The binder covers a strand and the neighboring helices and loops of ribonuclease VapC from an unclassified Acidobacteriota bacterium. Its first strand pairs with the target strand, backbone to backbone, while its first helix lies against the adjacent surface.

Target sequence: MTFLDTGFLFALVSKKDAHHARVVEVFRTFKNLRLADHLLTTNHVIAETITLTLKVGHAEAARVGEQLYAEKLARIHWASPDEERAAFAYFKRHQDQTYSFVDCLSFVVMEKLGLNEALAVDSDFTHRFTARPGPLRR

Starting minibinder: MREYVILVIREDGASVDVVTSRGILRSVELLTRDELQRLAREMIERGREEAIKLVEEIYRRERQ

The two are predicted to dock like this:
């Protein structure tokens, strides 16, 4: 399973996004695959993507939301309360970074599920894996 | 030590990072559409180990 980050997912569904063309080139390689068997994202990434798409319009955001909740693009991992609390603990420890809560949750979910691959848009996504603390002990 | 493979799309290109908690072990620019598409397909179908083999192949070619 490969994880989809918000930036990648937003670029995929937003035709005017600067990364759209290259993200579509990547997605074409998944032709004839059941995407929900290979790609995973979280309900928080979905919520963030729908919210970002509002800058295009409410009708577009609703159409995108219908695709996402139908698992047309990826399987949905519905975050548990324990995962959300772990994400918030991680978020608090990284006060010198600009990681969003959703980014922290994405990392927690990837660790829990043993996901080792991700598709991202942004040069800074990689730094999360290099600066993260070890398991929580506090 | 756990290794991650991150395909990063940018406005001016694409790269693949092989990453651990200690840092980026390898970062390779994907110079062609074929490289980008081959790597994306390997990641999704074959997973981390096969994707890393392709990264190392591309890395060697870039150093020639």
């Amino acid at each position: 399973m490969t994880f989809l980050d918000t930036g990648f997912l937003f670029a995929l569904v937003s035709k005017k996004d600067a990364h759209h063309a290259r993200v579509v080139e990547v997605f074409r390689t998944f032709k004839n695959l059941r995407l929900a068997d290979h790609l995973l994202t979280t309900n928080h990434v979905i919520a963030e993507t729908i919210t970002l798409t509002l800058k295009v319009g409410h009708a577009e955001a609703a159409r995108v939301g219908e695709q996402l909740y139908a698992e047309k693009l990826a399987r949905i991992h519905w975050a548990s309360p324990d995962e959300e609390r772990a994400a918030f603990a991680y978020f608090k420890r990284h006060q010198d970074q600009t990681y969003s809560f959703v980014d922290c949750l994405s990392f927690v979910v990837m660790e829990k599920l043993g996901l080792n691959e991700a598709l991202a848009v942004d040069s800074d996504f990689t730094h999360r894996f290099t600066a993260r603390p070890g398991p929580l002990r506090r | 030590m756990r290794e991650y493979v991150i395909l990063v799309i940018r406005e001016d290109g694409a790269s693949v990072d092989v990453v651990t908690s200690r840092g980026i072990l390898r970062s390779v620019e994907l110079l062609t559409r074929d490289e980008l598409q081959r790597l994306a397909r390997e990641m999704i179908e074959r997973g981390r180990e096969e994707a890393i083999k392709l990264v190392e192949e591309i890395y060697r070619r870039e150093r020639q």

All structures and effects here come from computation rather than experiment. Each step makes two swaps in the binder and is compared with the baseline, the best design so far. Swaps carry forward only where stated. Residues belong to the binder unless marked as the target's.

## Step 1

Problem: What do p.Val8His in the first strand and p.Glu45Arg in the first helix do?

Solution: They are predicted to be harmless, with no clear gain. His8 trades packing against target Asp122 for a hydrogen bond to target Thr126. Arg45 bonds to the backbone of target Thr29 and Lys31, but Arg41 releases that threonine, perhaps cancelling the benefit.

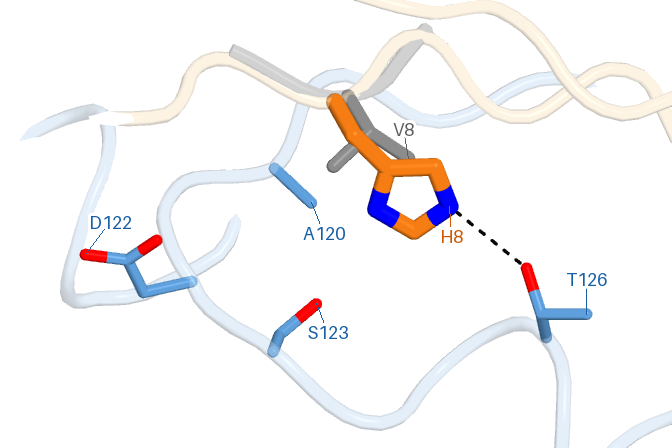
The p.Val8His swap, old side chain gray and new orange, with target Asp122 and Thr126 in blue. Dashes in these pictures mark polar contacts in a single prediction; some don't hold up in repeat predictions, and the text doesn't count them.

## Step 2

Problem: How do p.Arg2Leu in the opening loop and p.Val8Arg in the first strand fare?

Solution: The modelled interaction gets weaker. Leucine cannot keep Arg2's salt bridge to target Glu111 or its hydrogen bonds to the nearby backbone, a likely cost. Position 8 shifts from target Asp122 to Ser123.

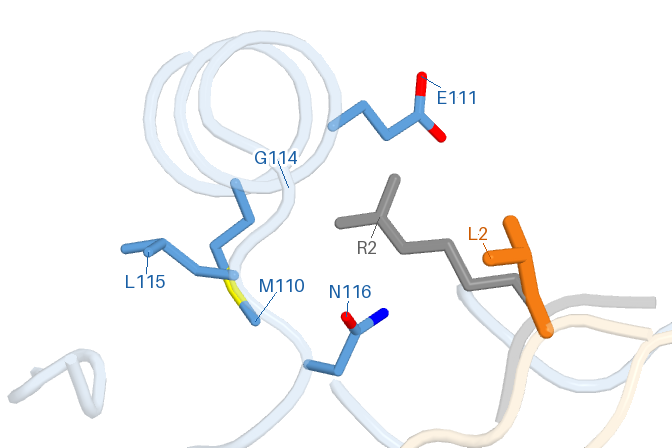
The p.Arg2Leu swap near target Met110, Glu111 and Asn116.

## Step 3

Problem: What follows from p.Val19His and p.Thr20Tyr in the second strand?

Solution: The variant scores below the baseline. Position 19 leaves target Thr126 for Phe129, while Tyr20 loses even the threonine's glancing contacts. The larger rings may fit this edge poorly.

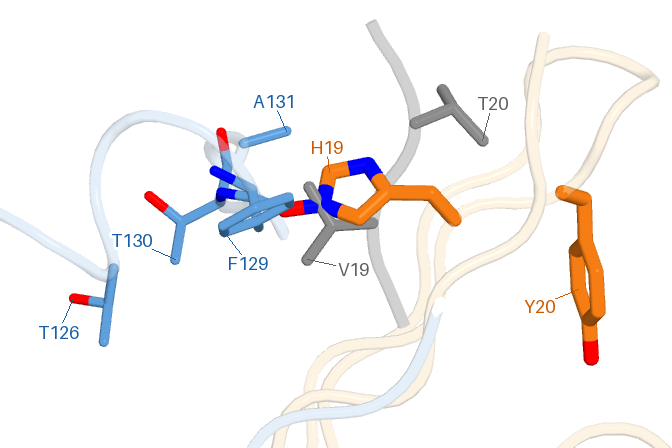
Swaps p.Val19His and p.Thr20Tyr with target Thr126, Phe129 and Thr130.

## Step 4

Problem: What about p.Arg22Ala in a loop and p.Arg48Leu in the second helix?

Solution: The pair is predicted to strengthen binding, and both join the baseline. Position 22 has no stable target contact before or after. Leu48 stops packing against target Glu117 but keeps its backbone bond there and still rests against target Asn116. New backbone bonds, from Glu3 to target Asn116 and Ser21 to target Phe129, suggest an indirect benefit.

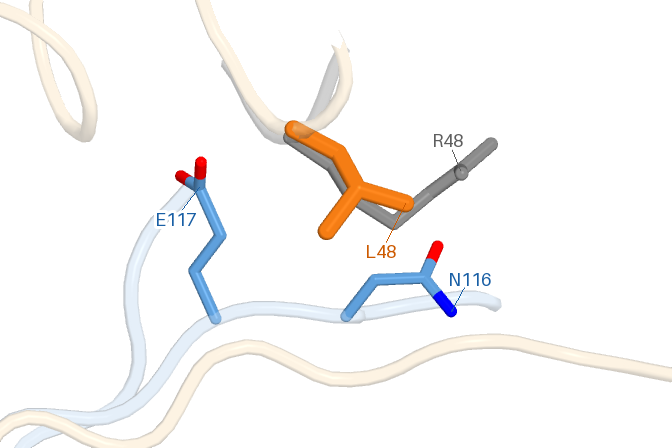
The p.Arg48Leu swap beside target Asn116 and Glu117.

## Step 5

Problem: How does the design take p.Arg10Gly in the first strand and p.Met43Val in the first helix?

Solution: It becomes a far poorer predicted binder, with no reliable placement. In the baseline, Arg10's backbone bonds to target Arg22, and Met43 lies against target Glu117 and Leu119. Glycine may loosen the strand, and valine has less reach.

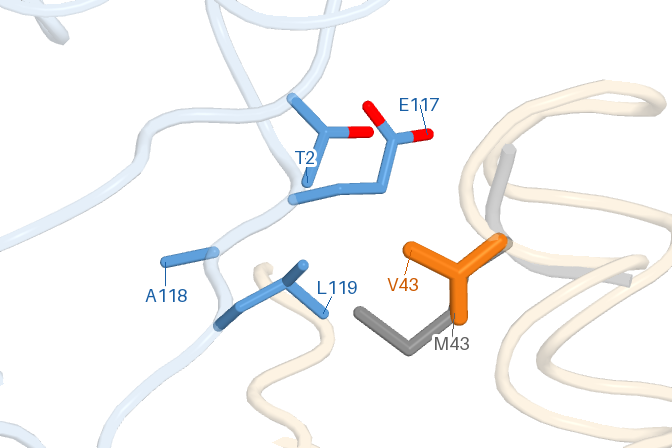
The p.Met43Val swap with target Glu117 and Leu119.

## Step 6

Problem: What happens with p.Tyr4Arg and p.Ile6Leu in the first strand?

Solution: The modelled interaction gets much weaker. Arg4 forms a salt bridge with target Glu111 but gives up tyrosine's packing against target Met110 and Phe129. Leu6 keeps target Ala118 and loses target Phe125 and Phe129. The charge pair apparently cannot replace this hydrophobic contact.

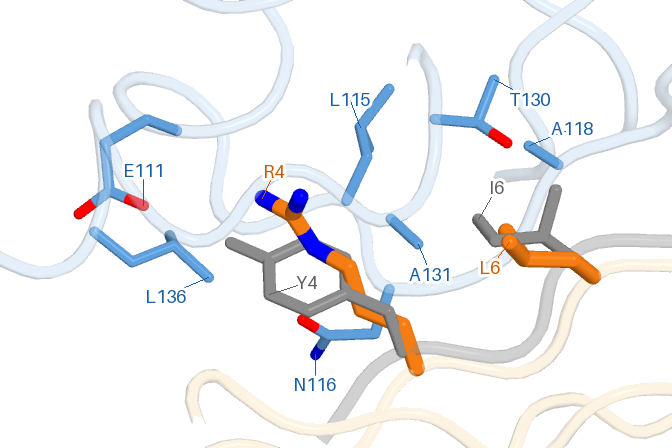
Swaps p.Tyr4Arg and p.Ile6Leu near target Glu111, Asn116 and Ala118.

## Step 7

Problem: Where does p.Glu3Arg in the opening loop, paired with p.Met43Val, lead?

Solution: The combination is predicted to be harmful. Arg3 loses the backbone bond to target Asn116. Val43 gains one to target Thr2 but no longer reaches target Leu119, which may suit the longer methionine.

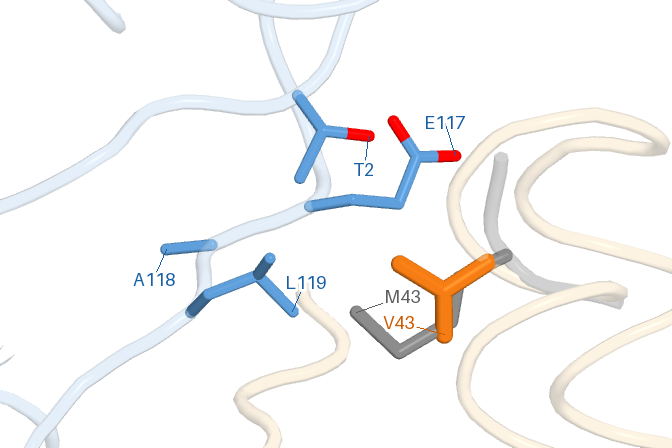
The p.Met43Val swap beside target Thr2, Glu117 and Leu119.

## Step 8

Problem: What comes of p.Ile6Leu with p.Arg41Lys in the first helix?

Solution: This design scores far below the baseline. Lys41, like the arginine, only grazes target Thr29. Leu6 keeps target Phe129 but exchanges target Ala118 and Phe125 for Thr126. Isoleucine, branched close to the backbone, may support the strand better.

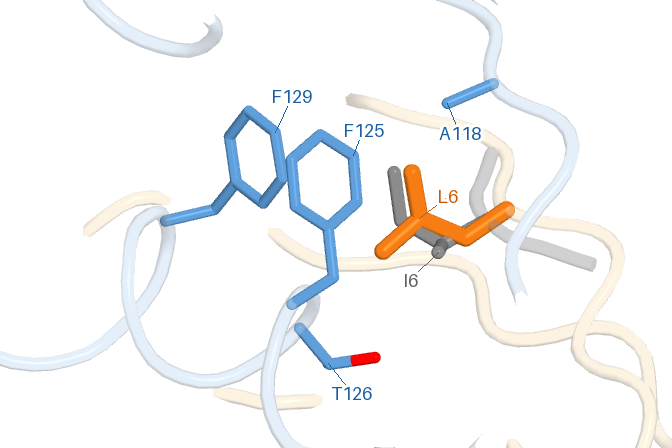
The p.Ile6Leu swap among target Ala118, Phe125, Thr126 and Phe129.

## Step 9

Problem: How do p.Ile9Arg in the first strand and p.Leu36Gln in the first helix compare?

Solution: They are predicted to weaken binding greatly, and the binder's position becomes uncertain. Baseline Ile9 nestles among target Phe8, His19, Arg22, Val23 and Val121, while Leu36 meets target Arg22 and Val26. This largely nonpolar patch probably accommodates charged or polar groups poorly.

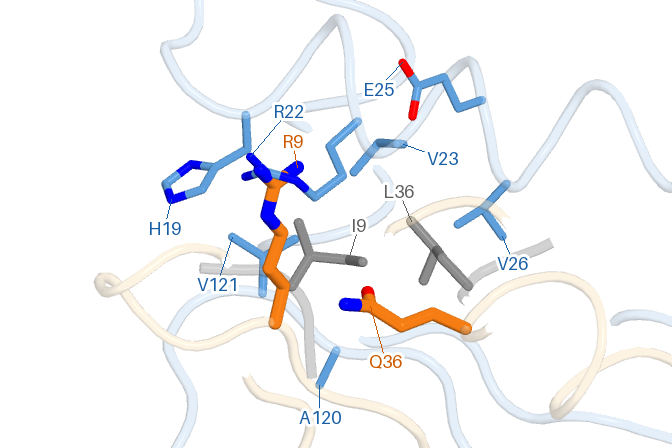
Swaps p.Ile9Arg and p.Leu36Gln laid onto the baseline pose, near target Arg22, Val23 and Val26.

## Step 10

Problem: What do p.Arg2Tyr in the opening loop and p.Asp17Glu in the second strand bring?

Solution: The result is a poorer predicted binder. Arg2's contacts around target Glu111 disappear, as does Asp17's hydrogen bond to target Thr126. Neither replacement finds a lasting partner, so charge may matter at the first site and length at the second.

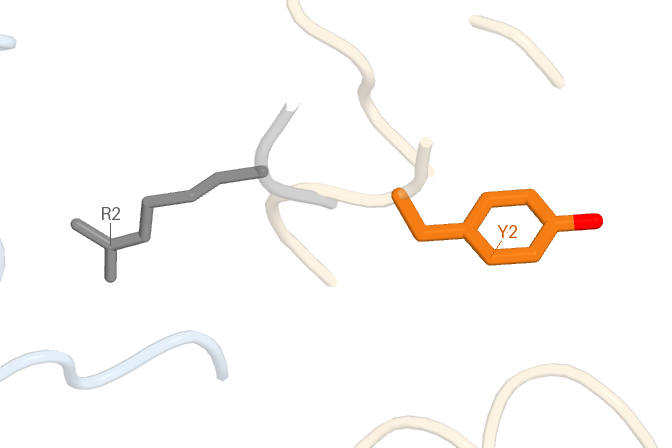
The p.Arg2Tyr swap, with the old binder laid onto the new pose and no target residue close enough to draw.

## Step 11

Problem: What is the effect of p.Gly13Glu in the second strand and p.Leu48Asn in the second helix?

Solution: They are predicted to be very harmful. Glu13 adds a backbone bond to target Arg22, and Asn48 keeps leucine's partners, target Asn116 and Glu117. Although Ile9 loses target His19, the contacts do not readily explain so large a drop.

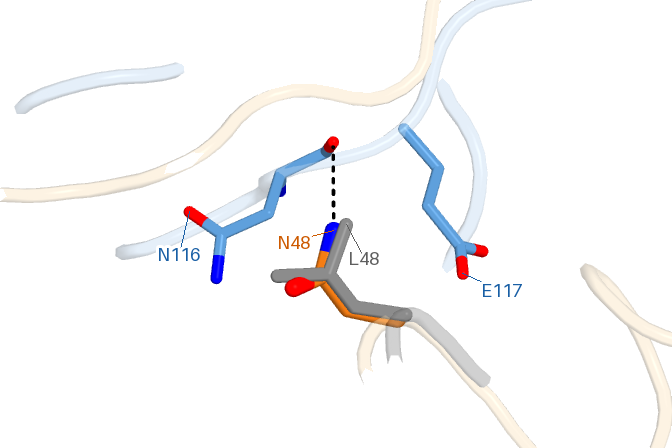
The p.Leu48Asn swap beside target Asn116 and Glu117.

## Step 12

Problem: What if p.Glu3Asp and p.Ile9Val each shorten a side chain?

Solution: The modelled interaction weakens. Both positions keep their backbone bonds, but Val9 no longer reaches target Phe8, suggesting a less completely filled pocket.

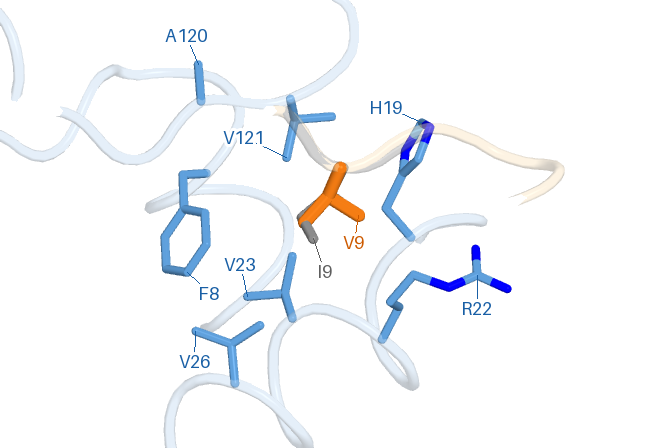
The p.Ile9Val swap among target Phe8, His19, Val23 and Val121.

## Step 13

Problem: How does p.Ile9Gln combine with p.Leu48Asn?

Solution: The variant scores far below the baseline. It cannot be placed dependably, so its contacts are unknown. Glutamine would bring a polar amide into isoleucine's nonpolar pocket, though Asn48 may share the blame.

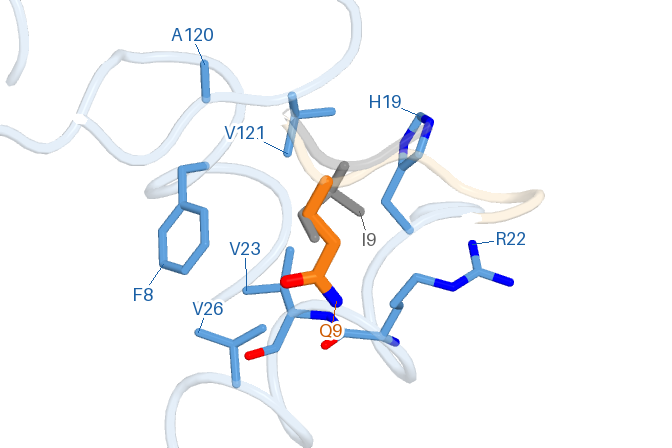
The p.Ile9Gln swap laid onto the baseline pose, among target Phe8, Val23 and Val121.

## Step 14

Problem: What results from p.Glu3Gly in the opening loop and p.Leu36Ile in the first helix?

Solution: Binding is predicted to weaken sharply. Gly3 retains the backbone bond to target Asn116, but Ile36 only brushes target Arg22 and Val26, where leucine packs. Altered branching in the helix and a floppier loop could both contribute.

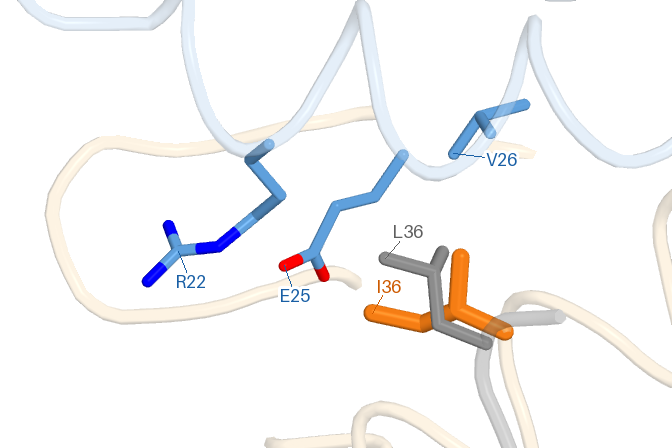
The p.Leu36Ile swap near target Arg22, Glu25 and Val26.

## Step 15

Problem: How do p.Glu11Asp, in the loop after the first strand, and p.Arg41Lys fare?

Solution: The modelled interaction gets stronger, and both enter the baseline. Asp11 replaces glutamate's packing and backbone bonds around target Ala18, His19 and Arg22 with a side-chain hydrogen bond to target His19. Lys41 settles against target Phe30. Either could supply the gain, and lysine's presence here points toward Leu6 as the trouble in step 8.

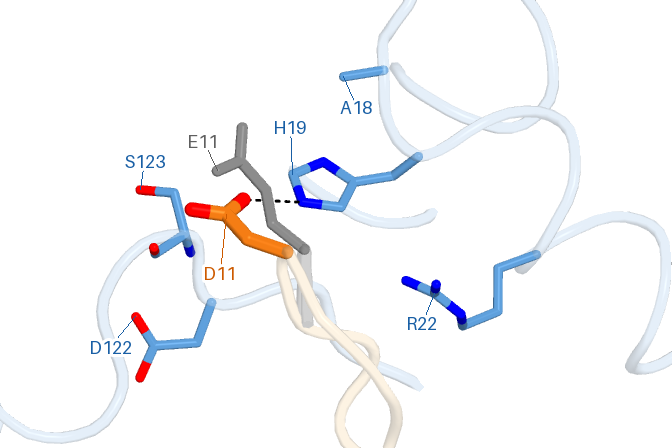
The p.Glu11Asp swap beside target Ala18, His19 and Arg22.

## Step 16

Problem: What does p.Tyr4Arg do alongside p.Arg33Pro in the first helix?

Solution: Together they give a much poorer predicted binder. Arg4 again gains a salt bridge to target Glu111 and loses target Met110. Proline removes Arg33's salt bridge to target Glu25 and may distort the helix.

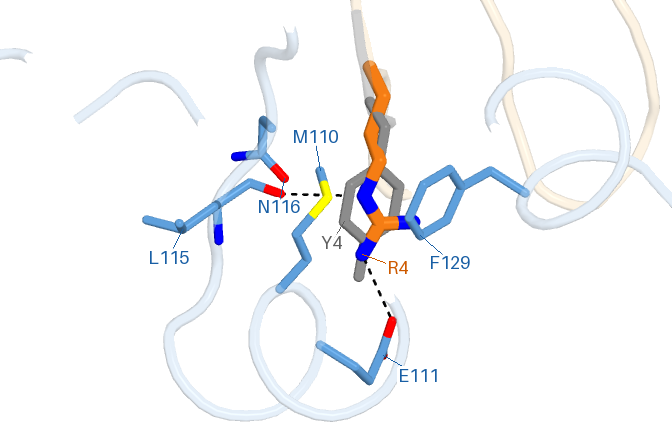
The p.Tyr4Arg swap near target Met110, Glu111 and Phe129.

## What the target favors

The best design carries p.Glu11Asp, p.Arg22Ala, p.Arg41Lys and p.Arg48Leu. It scores far above the start, and its interface is modelled with confidence.

Final sequence: MREYVILVIRDDGASVDVVTSAGILRSVELLTRDELQRLAKEMIERGLEEAIKLVEEIYRRERQ

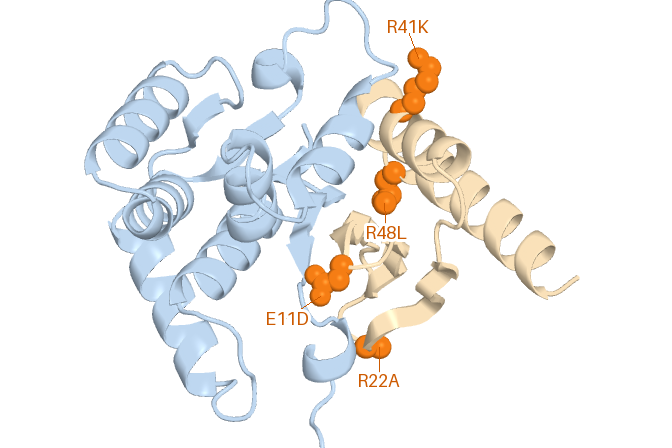
The final complex, with the target pale blue, the binder pale orange and the changed side chains as orange spheres.

Because swaps come in pairs, preferences at single positions are inferences. The predictions favor a strand whose Val5, Leu7 and Ile9 pair with the target backbone from Asn116 to Asp122. Position 9 appears to need a nonpolar side chain long enough to reach target Phe8. Isoleucine is favored over leucine at 6, and tyrosine over arginine at 4.

Around that strand, the predictions favor arginines at 2 and 33 facing target Glu111 and Glu25, a short hydrogen-bonding Asp11 at target His19, and Lys41 joining Ile44 against target Phe30. They also favor keeping nonpolar Leu36, Met43 and Leu48. They argue against polar groups at 9, valine at 43 and asparagine at 48, and suggest caution with glycine in the pairing strand or proline in the first helix.